Minibinder mutants against thiamine phosphate synthase

The target is thiamine phosphate synthase from Ruminococcus sp., possibly just one domain of it.

Target sequence: MKIDNKTLMLYAVTDRGCLQGISLEEAVEQAILGGVGVVQLREKNISEYELLKEAEKLLKVCHKYSVPLIINDDYEIALKCGADGVHVGIEDAPVSEIRQIAGKDFIIGATAKTV

Starting minibinder: GRVILTRDPDEGADPNNPPIMTIPAARRLPDGRLRFDVAPSFYLVRRDGEPWLRVTITYADGRPPEVETVPYSALAATIRAWKEEVERAN

Predicted complex (target, then binder):
Amino acid sequence: MKIDNKTLMLYAVTDRGCLQGISLEEAVEQAILGGVGVVQLREKNISEYELLKEAEKLLKVCHKYSVPLIINDDYEIALKCGADGVHVGIEDAPVSEIRQIAGKDFIIGATAKTV
Amino acid sequence: GRVILTRDPDEGADPNNPPIMTIPAARRLPDGRLRFDVAPSFYLVRRDGEPWLRVTITYADGRPPEVETVPYSALAATIRAWKEEVERAN
Repeated sequence: MKIDNKTLMLYAVTDRGCLQGISLEEAVEQAILGGVGVVQLREKNISEYELLKEAEKLLKVCHKYSVPLIINDDYEIALKCGADGVHVGIEDAPVSEIRQIAGKDFIIGATAKTV
Repeated sequence: GRVILTRDPDEGADPNNPPIMTIPAARRLPDGRLRFDVAPSFYLVRRDGEPWLRVTITYADGRPPEVETVPYSALAATIRAWKEEVERAN
């Protein structure tokens, strides 16, 4: 997926607030229908197993609409589930190491202006 | 390979009451960085058992946040309307 300076792109970042019986997958699908063009799965305080399972569910929803899915921080989970990329803090894993492992088409995002 | 720089979605967030999602609008700069001018955050609330969204809109230029409340069923339409508003703004 390509983002350019002529097109405004809506970049949804999940944050598992209180969902109160609403599935995250349903909320993400509605966001995509509203015009979101990139989804980042961001989960705090869950196991890697639970993160992988959620990523697999969201990937199906995102790819149904040709929307890339980005995993927060954990590039190994991103590779394992076949997500389109990862988002890291600049101080986390070196981007060059991730690029070497994941290849040229893998999306690597980093937090802007927090360096 | 491409590195996408994005704004930290946790900026200003209450860690004890996170949103269900935040949707920064990204515009790519000529040097490949992303700029975010506005970011709505969506919080789920219930009113008389019905799901509603509190939408807090935060601006990168430091103007005060805006808040609105819409039914959860309006999530897609709300995002669509906001996208169109941002696309038409200067």

All structures and binding effects described here come from computation, not from experiment.

The first mutant carries E87F, in the binder's helix, where E87 rests against the target's L8. Compared with the reference (the best design so far, here the starting one), predicted binding is essentially unchanged, and the edit is not kept. F87 reaches the target's M9 as well as L8, but other contacts slip, including that of binder W82 with target L10. An aromatic ring suits these hydrophobic neighbors, though the gains and losses may cancel.

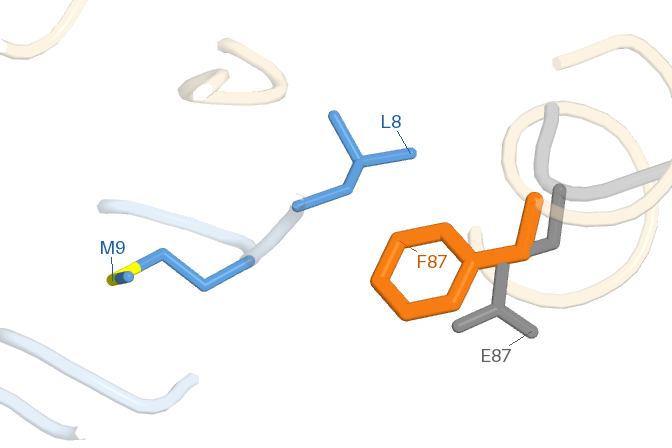
E87F beside target L8 and M9, with the old side chain in gray, the new one in orange and target residues in blue. These views use one predicted model apiece and draw its polar contacts as dashes; some don't hold up in repeat predictions, and the text doesn't count them.

L5I changes a residue in the binder's first strand that lies against target A110 and A112. The edit is predicted to make little difference to binding, so the reference stands. I5 has no consistent contact with the target, and binder T6 and P9 lose touch with target Y11 and V13. The leucine's contacts therefore seem dispensable, perhaps because this strand is held mainly through its backbone.

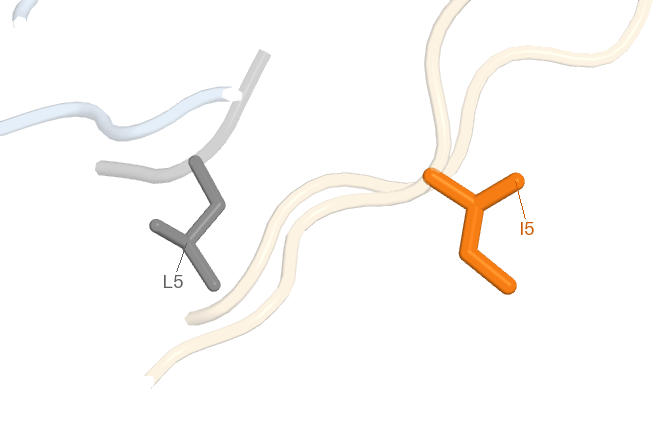
L5I, with the old binder laid onto the new pose and no target residue near enough to draw.

In the second strand, the next mutant has I20Y. Binder I20 forms a backbone hydrogen bond with target D15 and leans on target L19. Tyrosine is predicted to impair binding severely and is discarded. The mutant cannot be placed on the target with confidence, so its contacts are unknown. A plausible reason is that the large ring lacks room beside the target loop running from D15 to L19.

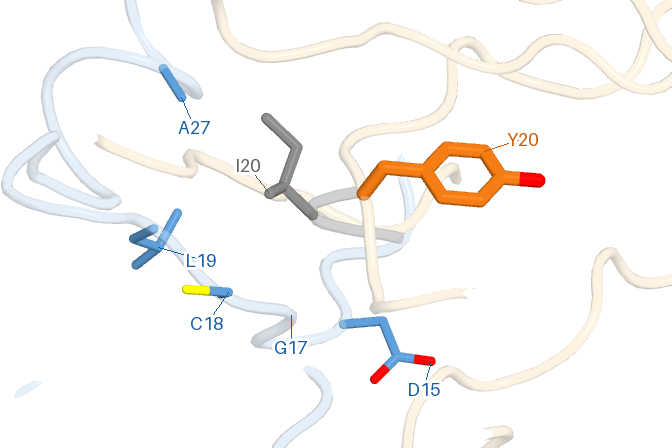
I20Y laid onto the earlier design's pose, with target D15, G17, C18, L19 and A27.

I79F alters the binder's helix where I79 sits against target A31 and G34. This edit is predicted to impair binding greatly, and I79 stays. No reliable bound arrangement emerges. Alanine and glycine let a neighboring helix approach closely, so a rigid phenyl ring probably pushes apart surfaces that isoleucine allows to meet.

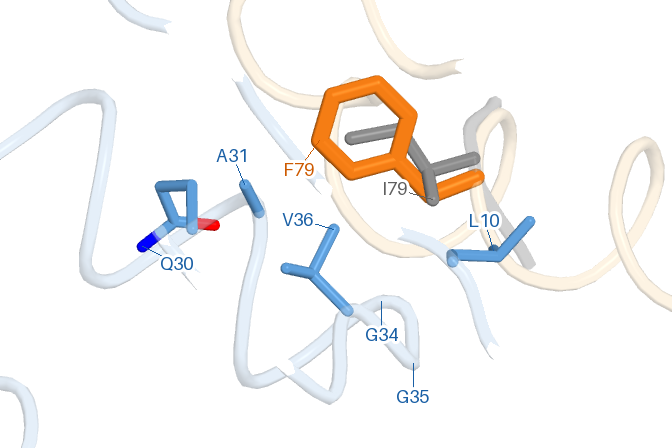
I79F among target L10, Q30, A31, G34, G35 and V36.

Near the binder's N terminus, V3S replaces a loop valine that only grazes target V95, R99, I108 and A110. Predicted binding holds level, and the reference is retained. S3 still brushes R99 and I108. The valine apparently buries too little surface for a small polar replacement to matter.

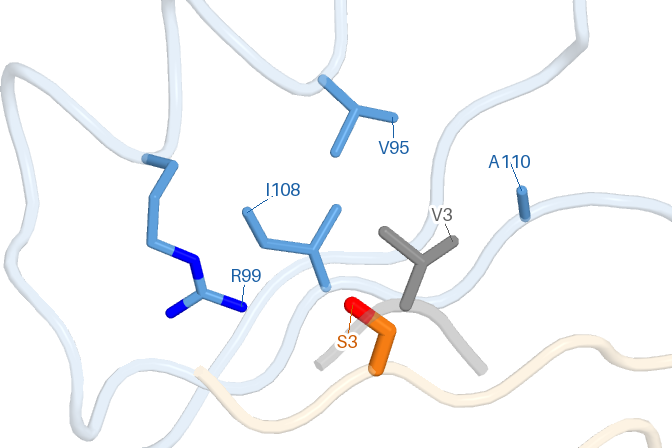
V3S with target V95, R99, I108 and A110.

R28N lies in the second strand, where binder R28 touches target N5. The mutant is expected to bind much as the reference does and is set aside. N28 makes a hydrogen bond to the backbone of target K6, while binder I4 loses its contact with target I107. Trading one polar contact for another probably gains little at a site where water can compete for both.

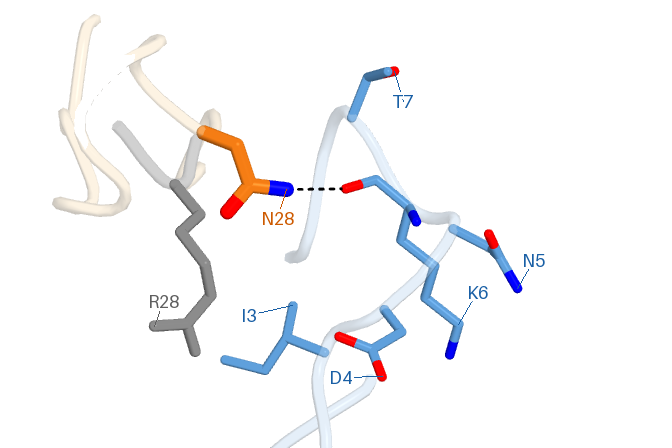
R28N next to target I3, D4, N5, K6 and T7.

The I23M mutant changes a second-strand residue nestled among target L10, A12 and V36. The edit is predicted neither to improve nor to impair binding appreciably, and it is not carried forward. M23 keeps A12 and V36 but gives up L10. Nearby, binder M21 gains a contact with target A12, and binder P24 loses its backbone hydrogen bond to target Y11. This hydrophobic patch seems able to accept a flexible nonpolar chain, with some local adjustment.

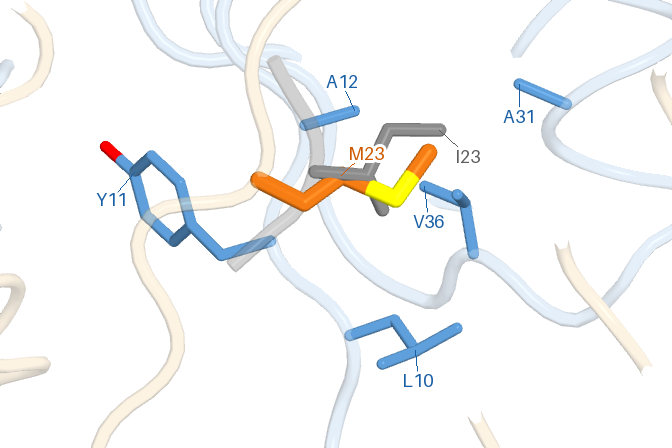
I23M with target L10, Y11, A12, A31 and V36.

Y72Q falls in the loop before the binder's helix, where Y72 lies against target I22. A large loss of binding is predicted, and the edit is rejected. The mutant has no trustworthy placement on the target. The tyrosine ring may provide a broad cover for I22 that a thinner, polar glutamine cannot, or it may help hold the binder's own fold together.

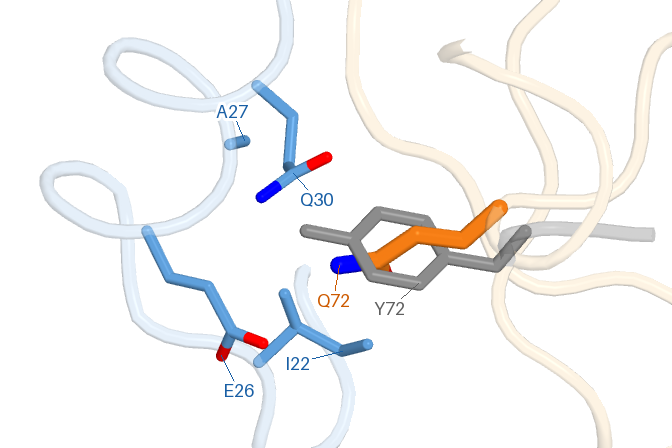
Y72Q laid onto the earlier design's pose, with target I22, E26, A27 and Q30.

V3A returns to the binder valine that skims target V95, R99, I108 and A110. The prediction shows no real shift in binding, and V3 remains. A3 retains only a faint contact with I108. Since serine and alanine give the same result, this side chain probably contributes little to the interface.

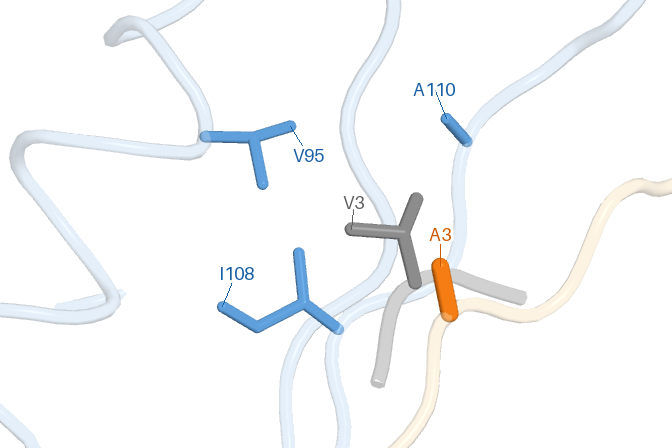
V3A near target V95, I108 and A110.

The next edit is T22S, at a second-strand residue whose backbone is hydrogen-bonded to that of target V13. Binding is predicted to stay where it is, and so does the reference. S22 preserves the bond, and binder M21 picks up target A12. The position appears to work through its main chain, which would explain why removing a methyl group goes unnoticed.

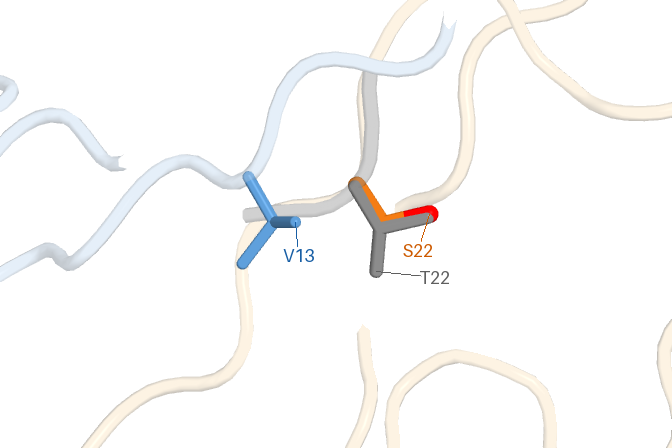
T22S alongside target V13.

P18R changes a binder loop proline that touches target G17. Its predicted effect on binding is negligible, so it is dropped. R18 forms a salt bridge with target D15 but also comes close to the positively charged target R42, and binder D10 loses its salt bridge with target K44. Where both charges are clustered like this, a new attraction can plausibly be offset by a new repulsion.

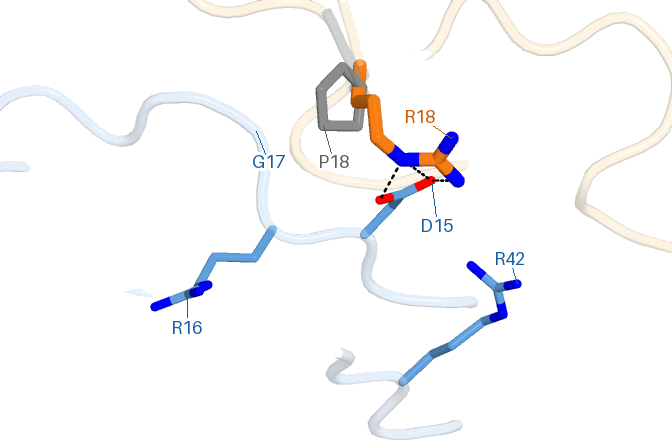
P18R with target D15, R16, G17 and R42.

P24Q is another second-strand edit. Binder P24 sits against target Y11 and shares a backbone hydrogen bond with it. Glutamine is predicted to improve binding, and this mutant becomes the reference. Q24 keeps the backbone bond without the side-chain contact. Binder M21 gains target A12, while binder T6 loses its hydrogen bond to target H87. These changes do not obviously add up to a gain. The likelier cause is the backbone itself: proline has no amide hydrogen and a restricted geometry, so replacing it may let the strand pair more comfortably with the target.

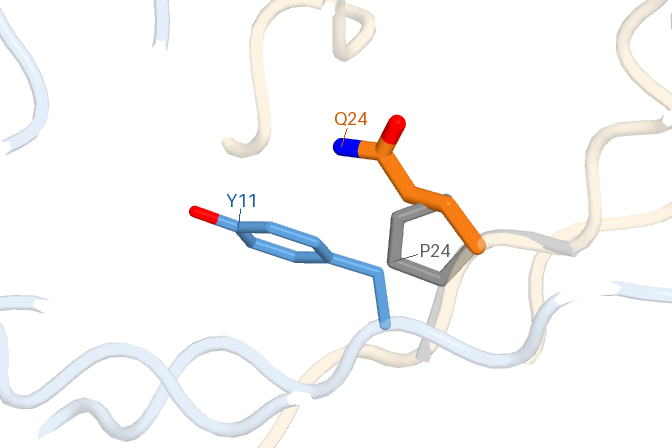
P24Q alongside target Y11.

On this new reference, P40R replaces a proline in the binder's third strand that has no persistent contact with the target. The edit is predicted to improve binding substantially, and the reference becomes P24Q+P40R. R40 makes no lasting target contact either. Elsewhere, binder I4 shifts from target Y11 and I107 to I3 and L8, binder A26 settles against target M9, and binder R27 leaves target L8. The contacts do not explain so large a gain. Removing another strand proline may steady the binder's sheet and help the interface indirectly.

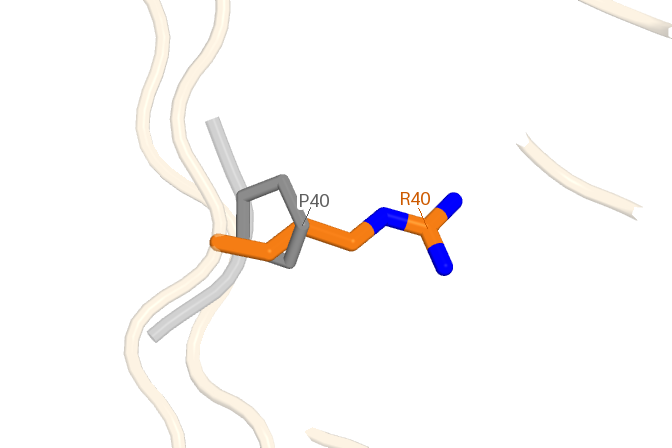
P40R, with no target residue near enough to draw.

R2G removes a side chain from the binder's N-terminal loop, where R2 in the current reference is hydrogen-bonded to target N5. Predicted binding scarcely moves, and the edit is left out. The backbones of binder G1 and G2 now form hydrogen bonds with target R99, and binder V3 meets target V95 and I108. Binder I4 and P51 lose their contacts with target L8 and I22, respectively. The terminus seems to have alternative resting places of similar value.

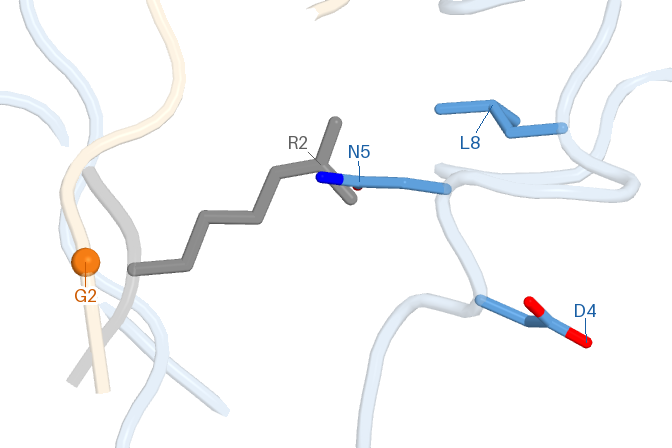
R2G near target D4, N5 and L8.

In the binder's helix, A76L enlarges a residue that touches target Q30 and L33. The mutant is computed to bind on a par with the reference and does not replace it. L76 keeps both neighbors and extends to target G34. This position probably lies toward the rim of the helix contact, where extra bulk fits but adds little.

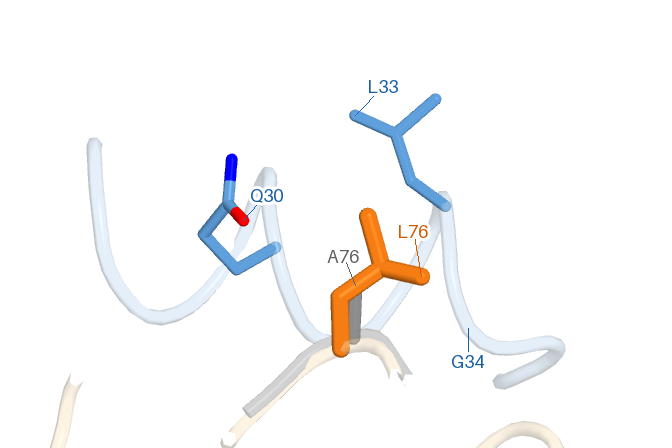
A76L against target Q30, L33 and G34.

I20V revisits binder I20, which now contacts target G17 and L19 and retains its backbone hydrogen bond with D15. No meaningful change in binding is predicted, so isoleucine stays. V20 reproduces all of these interactions. Taken with the tyrosine mutant, this suggests a site that accommodates a compact, branched side chain but not a large ring.

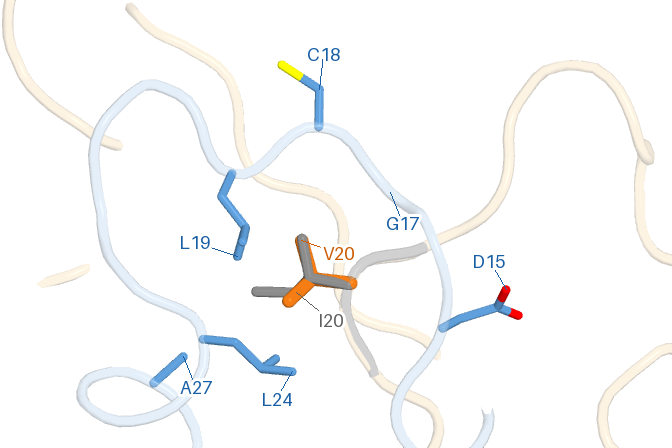
I20V among target D15, G17, C18, L19, L24 and A27.

P51R is in the fourth strand, where binder P51 rests on target I22. The edit leaves predicted binding much the same and is not adopted. R51 maintains the I22 contact and adds a hydrogen bond to the backbone of target Q20. That bond may be too exposed to pay for ordering a long side chain. Replacing a strand proline thus does not always bring a predicted gain.

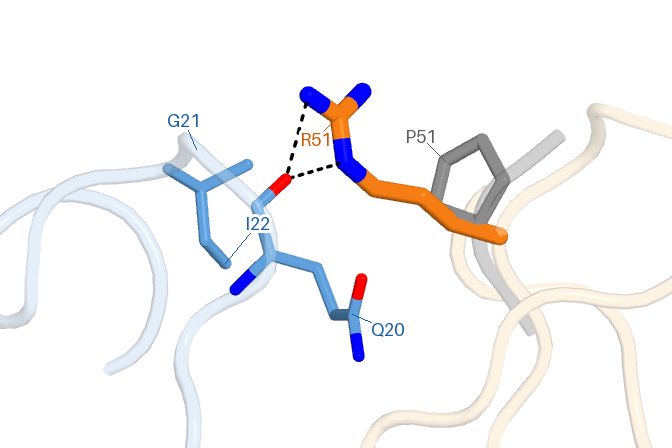
P51R beside target Q20, G21 and I22.

R80K swaps one basic residue for another in the binder's helix. R80 is hydrogen-bonded to the backbone of target L33, and it both touches target G34 and shares a backbone hydrogen bond with it. Lysine is predicted to have no notable effect on binding, and the reference is unchanged. K80 keeps the G34 interactions but loses the bond to L33, which suggests that this side-chain bond is not essential.

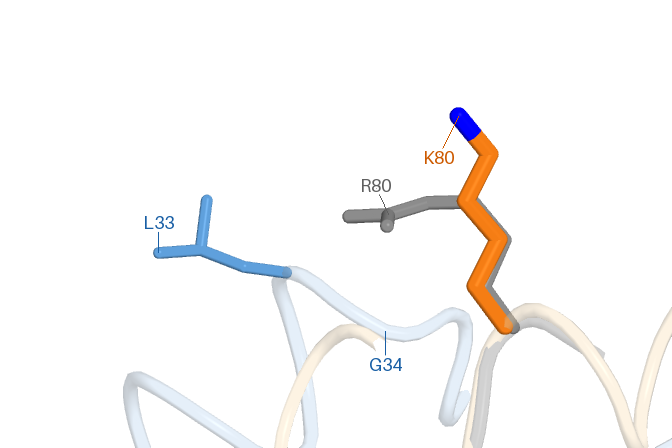
R80K with target L33 and G34.

The best design overall is P24Q+P40R. It is predicted to bind far better than the starting design, and its interface is modelled with confidence.

Final minibinder: GRVILTRDPDEGADPNNPPIMTIQAARRLPDGRLRFDVARSFYLVRRDGEPWLRVTITYADGRPPEVETVPYSALAATIRAWKEEVERAN

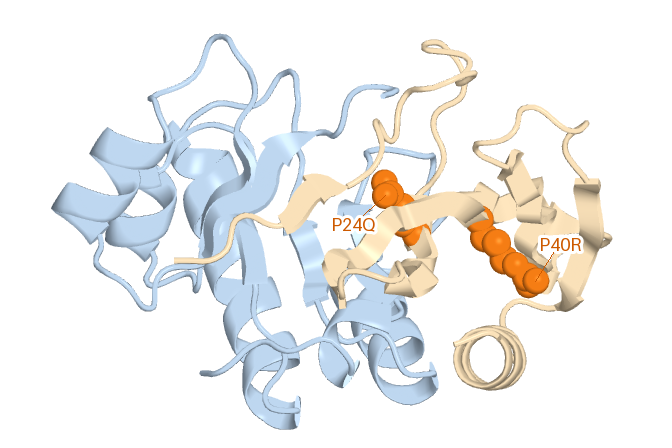
The final complex, with the target in pale blue, the binder in pale orange and the side chains changed from the start, Q24 and R40, as orange spheres.

For this target, the predictions favor a binder that pairs its strands with the target's backbone. Binder I4 and T6 bond to target I108, A110 and A112, while binder I20, T22, Q24 and A26 bond to target D15, V13, Y11 and M9, respectively. Glutamine is favored over proline at binder position 24, as is arginine over proline at 40, although the latter is off the interface. Both may act by improving the binder's strands.

The favored side chains along this framework are nonpolar and closely fitted. Binder position 20 takes isoleucine or valine against target L19, and position 23 takes isoleucine or methionine against target A12 and V36. Isoleucine suits position 79 over target A31 and G34, and tyrosine suits position 72 beside target I22. Binder M21 also lies against target A12, A27, V28 and A31, but its importance is untested.

The predictions argue against large rings like tyrosine at binder position 20 or phenylalanine at 79, and against giving up the ring at 72 for glutamine. Binder positions 2, 3, 5, 18, 22, 28, 51, 76, 80 and 87 tolerate the replacements tried, but the extra salt bridge, hydrogen bonds and nonpolar contacts made there bring no predicted advantage.